# Side-chain swaps in a nanobody designed against a nuclear transport factor 2 family protein

The target is a nuclear transport factor 2 family protein from Alphaproteobacteria.

Target sequence: MPSPSVLAAFVDLVHAGQFVEAYECFYAPSATVRENLEPPRVGLETLIAHERGVLARFKAVRGRAEAVLAAHDQVAINWVFEFDMGAGIVMTLEEMALQTWSGEKIVAERFYYDPAQMRPRGLEA

Starting nanobody, numbered sequentially along the chain: QVQLVESGGGLVRPGGSLRLSCAASGSTSGIYGTGWYRQAPGKQRELVARIFRDGSTTYADSVKGRFTISRDNAKNAVYLQMNSLKPEDTAVYYCNALVIDNGARLYWGQGTQVTVSS

Backbone model:
Amino acid sequence: MPSPSVLAAFVDLVHAGQFVEAYECFYAPSATVRENLEPPRVGLETLIAHERGVLARFKAVRGRAEAVLAAHDQVAINWVFEFDMGAGIVMTLEEMALQTWSGEKIVAERFYYDPAQMRPRGLEA
Amino acid sequence: QVQLVESGGGLVRPGGSLRLSCAASGSTSGIYGTGWYRQAPGKQRELVARIFRDGSTTYADSVKGRFTISRDNAKNAVYLQMNSLKPEDTAVYYCNALVIDNGARLYWGQGTQVTVSS
Repeated sequence: MPSPSVLAAFVDLVHAGQFVEAYECFYAPSATVRENLEPPRVGLETLIAHERGVLARFKAVRGRAEAVLAAHDQVAINWVFEFDMGAGIVMTLEEMALQTWSGEKIVAERFYYDPAQMRPRGLEA
Repeated sequence: QVQLVESGGGLVRPGGSLRLSCAASGSTSGIYGTGWYRQAPGKQRELVARIFRDGSTTYADSVKGRFTISRDNAKNAVYLQMNSLKPEDTAVYYCNALVIDNGARLYWGQGTQVTVSS
């Protein structure tokens, strides 16, 4: 199980928008990430390449942890992400991450979310 | 706060070697991991190698077997030995440190130029 300070540091990097750096600092080289029922992405360079592709499609990405729960070697995080598409259009994603840690590194992570949230927001009112 | 100073860059022929040094000063007790990044003209900055407090290391695939990261804790220094250099290794190399001290912060050095050319 990660120490409270290591876990807080991981969350701090995400809050600061340093998503690639969070992968580089806290994920094991062999780490896997899965979204819902899709096949997992495997290995740190694949994870980072995917993240860079996401970041390139949006003007900005912001994330905030609404809750962080840890027990044994697992961490569950309720994330809220905003994907700024420009022109006042924002897509919001609320999701749960379930992570497995080995010591101070994430070795596996799965995201659970309703895909219907992928509809852009920002023009309502 | 942490200050990072890089040195050891320069001009070298293909197949040559260089050793980069990153000296850390200031409040260094919280350093969790130190790494080398590089940025070539027109490209994104990319991780080259990182060494963590526990001694574990990570390398970019493009440098595995040619570059070695190492650390001297007594000097608060991290080194990148770069062997079998290629023209595509030409870039500005930056030292980076993750510090965990009542929160997480990333610190960057000013960079050192490495040029591999015949």

All structures and effects on binding described here are computed rather than measured.

(1) The first mutant carries Leu98→Ile in CDR3, where leucine packs against the target's Leu13, Cys25 and Phe26. Following this swap, the complex is predicted to be less stable than with the parent sequence, meaning the best design so far, which is therefore retained. Isoleucine still meets Cys25 and Phe26 but misses Leu13, and the binder's Tyr32 loses a hydrogen bond to the target's Glu104. Branching closer to the backbone probably suits this hydrophobic patch less well.

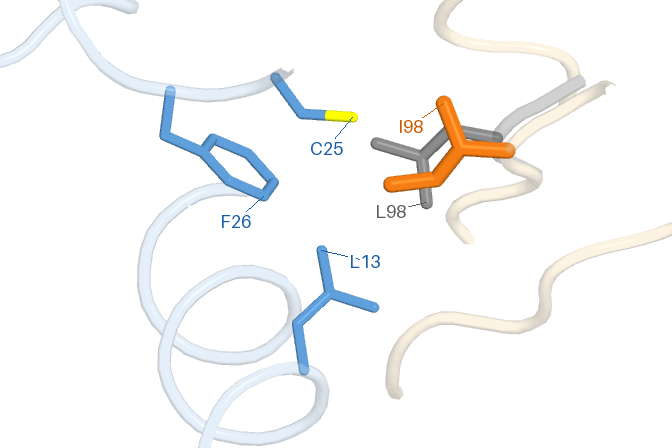
Leu98→Ile beside the target's Leu13, Cys25 and Phe26, with the old side chain in gray, the new one in orange and target residues in blue. Only one of the repeated predictions is pictured each time, with dashes for its possible hydrogen bonds; a bond that most other predictions lack is treated as absent in the text.

(2) Ile100→Ala shortens a CDR3 side chain that rests on the target's helical Ser5 and Ala9. With alanine in place, the binder is predicted to underperform the parent sequence by a wide margin, and isoleucine stays. The mutant has no reliable pose. These small target residues likely need a sizeable nonpolar partner, which a methyl group cannot supply.

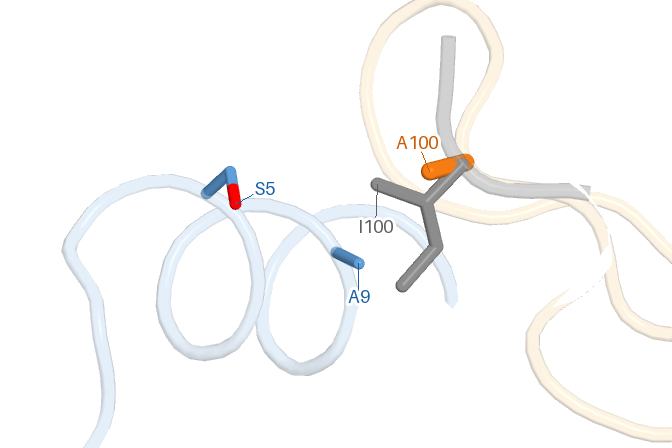
Ile100→Ala, overlaid on the parent pose, near the target's Ser5 and Ala9.

(3) Phe52→Tyr adds a hydroxyl to a CDR2 ring lying against the target's Cys25 and Lys105. With it introduced, predicted affinity holds about steady, and the parent sequence is kept. Tyrosine preserves the packing and hydrogen-bonds to the target backbone at Glu24 and Cys25, while the binder's Ser56 bonds to Lys105. However, the binder's Leu98 and Leu106 lose touch with the target's Leu13 and Gln18, respectively, so gains and losses may cancel.

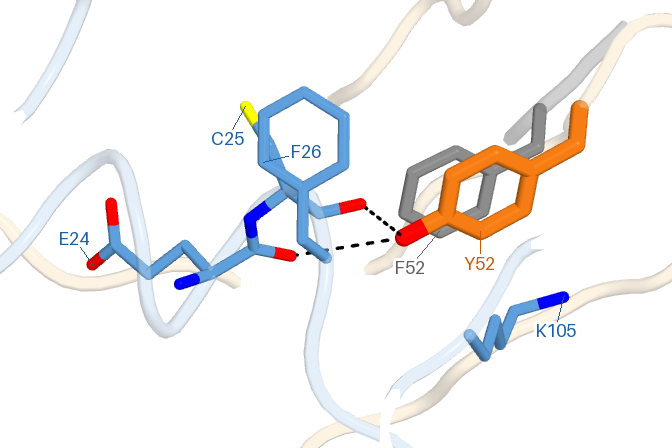
Phe52→Tyr with the target's Glu24, Cys25, Phe26 and Lys105.

(4) The next swap is Thr58→Asn in CDR2, where threonine only grazes the target's Pro29 and Leu44. The predicted outcome for binding is an improvement, and this mutant becomes the parent sequence. Asparagine packs against Pro29, plausibly because its flat amide reaches a little farther toward the proline ring.

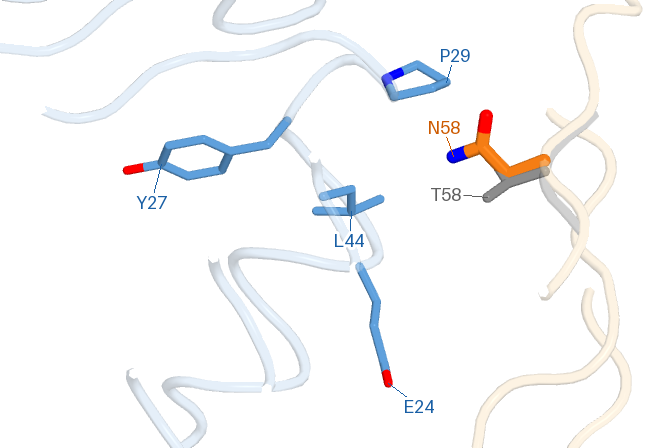
Thr58→Asn with the target's Glu24, Tyr27, Pro29 and Leu44.

(5) Phe52→Trp enlarges the CDR2 ring that contacts the target's Cys25 and Lys105. Following the swap, the modelled complex is much less stable, and phenylalanine remains. No dependable binding arrangement emerges, so contacts cannot explain the result. The larger indole may be hard to accommodate in this particular sequence.

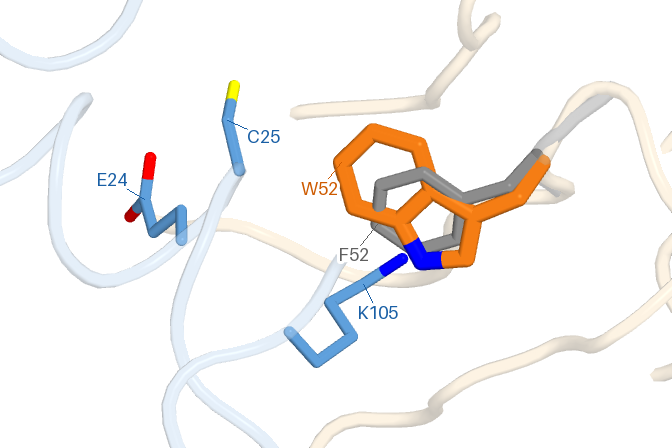
Phe52→Trp, overlaid on the parent pose, near the target's Glu24, Cys25 and Lys105.

(6) Arg53→Tyr + Leu106→Asn alters two loops. In CDR2, Arg53 forms a salt bridge with the target's Glu104, and in CDR3, Leu106 packs on the target's Leu13, Gln18 and Glu21. With both swaps in place, the binder is predicted to fall far short of the parent sequence, and neither is kept. Its placement on the target becomes uncertain. Losing the charge pair or the nonpolar packing could be responsible, and this mutant cannot separate the two.

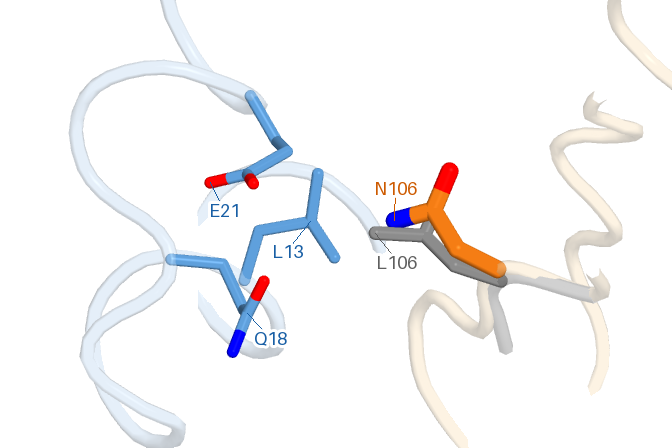
Leu106→Asn, overlaid on the parent pose, near the target's Leu13, Gln18 and Glu21.

(7) Tyr32→Arg replaces a CDR1 ring that packs on the target's Phe26 and Glu104 and hydrogen-bonds to both the side chain and backbone of the latter. With arginine introduced, predicted affinity falls steeply, so tyrosine is retained. The model finds no convincing pose. Although arginine could pair with glutamate, its flexible chain probably cannot reproduce tyrosine's aromatic packing and well-positioned hydroxyl.

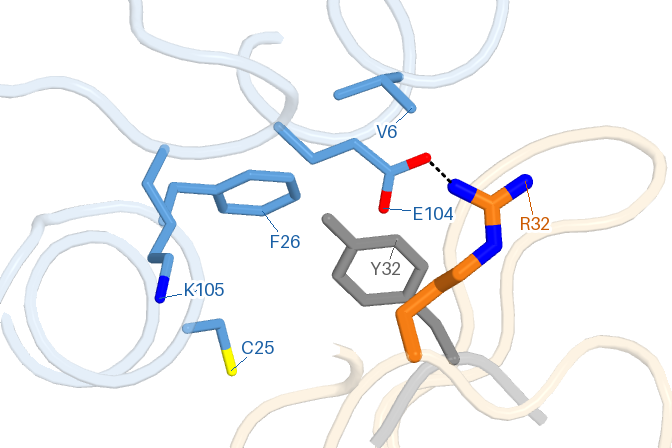
Tyr32→Arg with the target's Val6, Cys25, Phe26, Glu104 and Lys105.

(8) Leu98→Trp changes the CDR3 residue that, in the current parent sequence, touches the target's Cys25 and Phe26. The computed outcome for binding is a large decline, and the swap is discarded. The mutant cannot be placed with confidence. Together with the isoleucine result, this suggests that the site demands a particular size and shape as well as hydrophobicity.

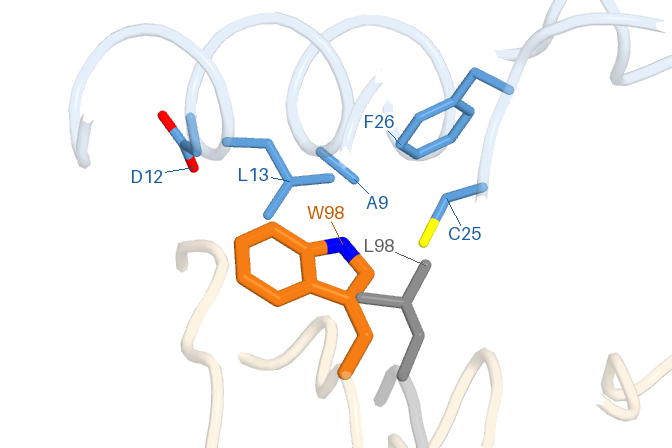
Leu98→Trp with the target's Ala9, Asp12, Leu13, Cys25 and Phe26.

(9) Asn58→Trp + Leu106→Ile combines a CDR2 swap at the contact with the target's Pro29 and a CDR3 swap at the contact with its Leu13, Gln18 and Glu21. Following both, the complex is predicted to be more stable, and the pair is carried forward. Trp58 spans the target's Pro29, Leu44 and Glu45, while Ile106 keeps Leu13 and Glu21 but releases Gln18. The binder's Arg50 now packs on the target's Cys25 and hydrogen-bonds to its Glu24 backbone, and the binder's Asp54 forms a salt bridge with the target's Lys105. Meanwhile, the binder's Phe52 leaves Cys25, and its Tyr32 loses the bond to the target's Glu104 backbone. The broad indole is a plausible source of the gain, but neither swap can be credited alone.

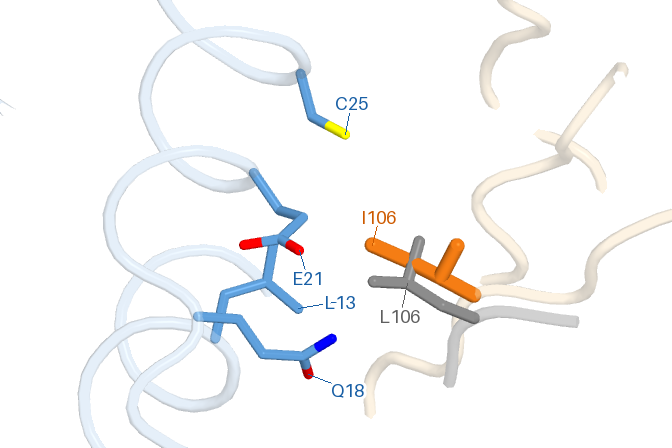
Leu106→Ile with the target's Leu13, Gln18, Glu21 and Cys25.

(10) Phe52→Trp is now made alongside Trp58 and Ile106, where the binder's phenylalanine packs only on the target's Lys105. With it in place, the binder is predicted to outperform the parent sequence, which it replaces. Trp52 packs on the target's Pro29 and Lys105 and hydrogen-bonds to the Cys25 backbone, as an indole NH can and a phenyl ring cannot. The binder's Tyr32 also regains contact with the target's Phe26 and Glu104 backbone. The contrast with mutant 5 suggests that the intervening swaps at 58 and 106, singly or together, shift the interface enough to admit the larger ring.

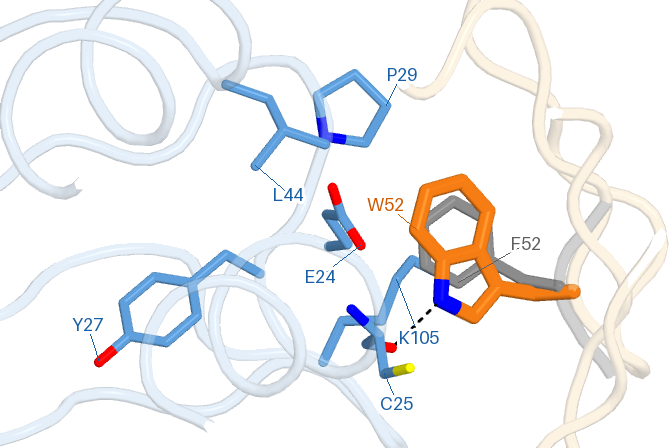
Phe52→Trp with the target's Glu24, Cys25, Tyr27, Pro29, Leu44 and Lys105.

(11) Arg50→Glu + Ala104→Pro affects CDR2 and CDR3. The binder's Arg50 bonds to the target's Glu24 backbone and packs on Cys25, while its Ala104 touches the target's Ala9 and makes a backbone hydrogen bond to Asp12. With the pair introduced, predicted affinity drops sharply, and the parent sequence stands. No well-defined complex is obtained. The new glutamate may repel the target's Glu24, and proline lacks a backbone NH and constrains the loop, so either could account for the loss.

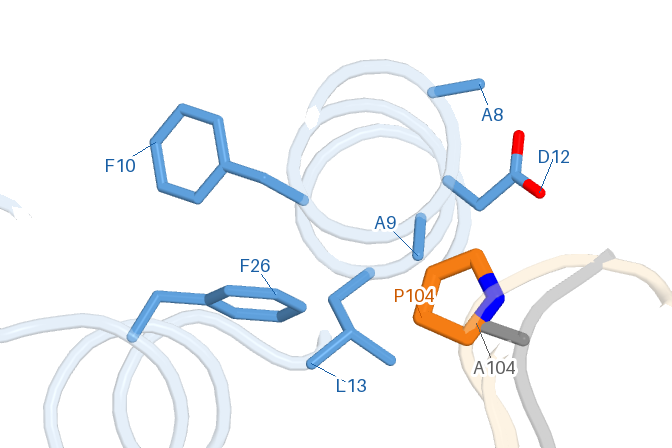
Ala104→Pro, overlaid on the parent pose, near target residues including Ala9, Asp12 and Leu13.

(12) Trp58→Thr restores the starting residue where the binder's indole covers the target's Pro29, Leu44 and Glu45. The predicted outcome for binding is a severe decline, so tryptophan stays. The mutant lacks a trustworthy pose. This single swap shows that Trp58 matters in the present sequence, probably by covering a surface that threonine hardly reaches and perhaps by supporting the neighbouring Trp52.

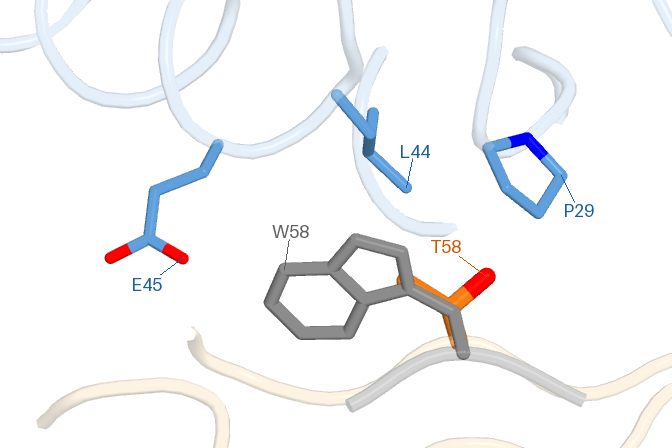
Trp58→Thr, overlaid on the parent pose, near the target's Pro29, Leu44 and Glu45.

(13) Leu98→Gln puts an amide where the binder's leucine meets the target's Cys25 and Phe26. Following the swap, the complex is computed to be far less stable, and leucine is kept. Glutamine still touches both residues, and the binder's Ala104 even gains contact with the target's Leu13, so the contacts alone do not explain the drop. A likely cost is burying a polar group against nonpolar side chains.

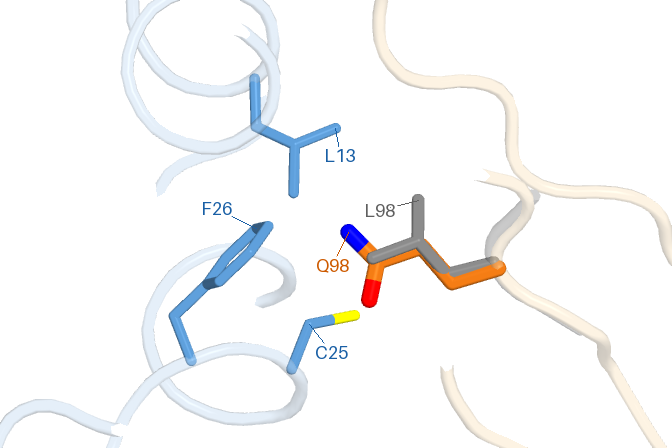
Leu98→Gln with the target's Leu13, Cys25 and Phe26.

(14) Trp58→Asn + Asp101→Gly replaces the CDR2 ring lying on the target's Pro29, Leu44 and Glu45, along with a CDR3 residue that makes no consistent target contact. With these in place, the binder is predicted to underperform the parent sequence greatly, and both are dropped. The pose is again unresolved. Loss of the indole would agree with mutant 12, although glycine may also loosen CDR3.

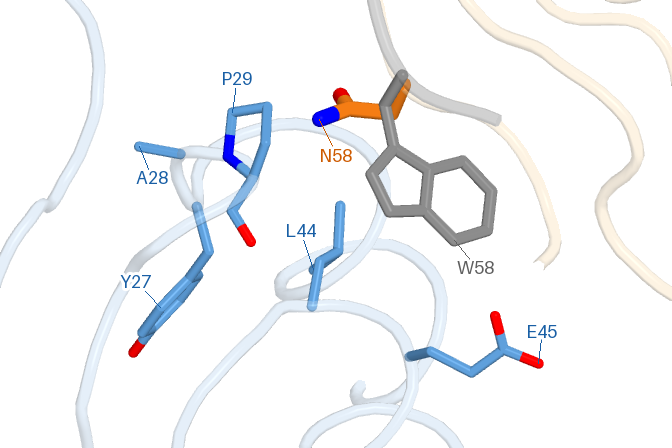
Trp58→Asn, overlaid on the parent pose, near the target's Tyr27, Ala28, Pro29, Leu44 and Glu45.

(15) Ala104→Leu enlarges the CDR3 residue that touches the target's Ala9 and bonds through its backbone to Asp12. With leucine introduced, predicted affinity falls, and alanine is retained. Leu104 packs on the target's Ala9, Asp12 and Leu13, but the backbone hydrogen bond disappears, and the binder's Ile106 loses the target's Glu21. The extra bulk may nudge the loop away from its preferred position.

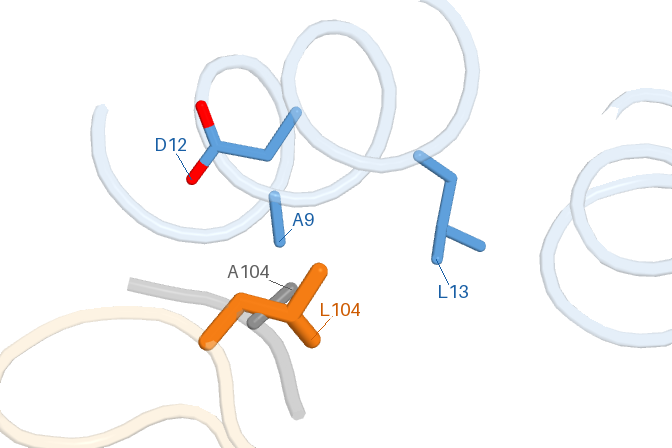
Ala104→Leu with the target's Ala9, Asp12 and Leu13.

The best design overall is mutant 10, which differs from the start by Phe52→Trp + Thr58→Trp + Leu106→Ile. It is predicted to bind far better than the starting nanobody, and its interface is modelled with confidence.

Final sequence: QVQLVESGGGLVRPGGSLRLSCAASGSTSGIYGTGWYRQAPGKQRELVARIWRDGSTWYADSVKGRFTISRDNAKNAVYLQMNSLKPEDTAVYYCNALVIDNGARIYWGQGTQVTVSS

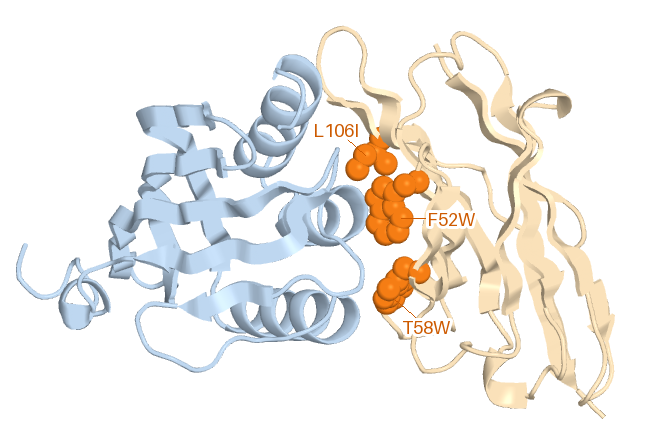
The whole final complex, with the target in pale blue, the binder in pale orange and the side chains that differ from the start as orange spheres.

Against this target, the predictions favor large aromatic side chains in CDR2 and closely fitted aliphatic ones in CDR3. The binder's Trp58 covers the target's Pro29, Leu44 and Glu45, and its Trp52, favored only once Trp58 and Ile106 are present, packs on Pro29 and Lys105 and bonds to the Cys25 backbone. In CDR3, the preferred residues are leucine at 98 against the target's Cys25 and Phe26, isoleucine at 100 against its Ser5, Val6 and Ala9, and a small alanine at 104 beside its Asp12. Leucine or isoleucine at 106 covers the target's Leu13. In CDR1, Tyr32 supplies a ring and a hydroxyl for the target's Phe26 and Glu104.

Polar contacts complete the modelled interface, though their individual contributions are not isolated. The binder's Arg50, Arg53 and Asp54 engage the target's Glu24 backbone, Glu104 and Lys105, respectively, while framework residues Tyr37, Gln44, Arg45 and Asp61 bond to the target's Glu24, Arg52 and Glu45. In the binder, the predictions disfavor β-branched, bulky or polar replacements at 98, truncation at 100, added bulk at 104, arginine at 32, and a small residue at 58 when tryptophan occupies 52.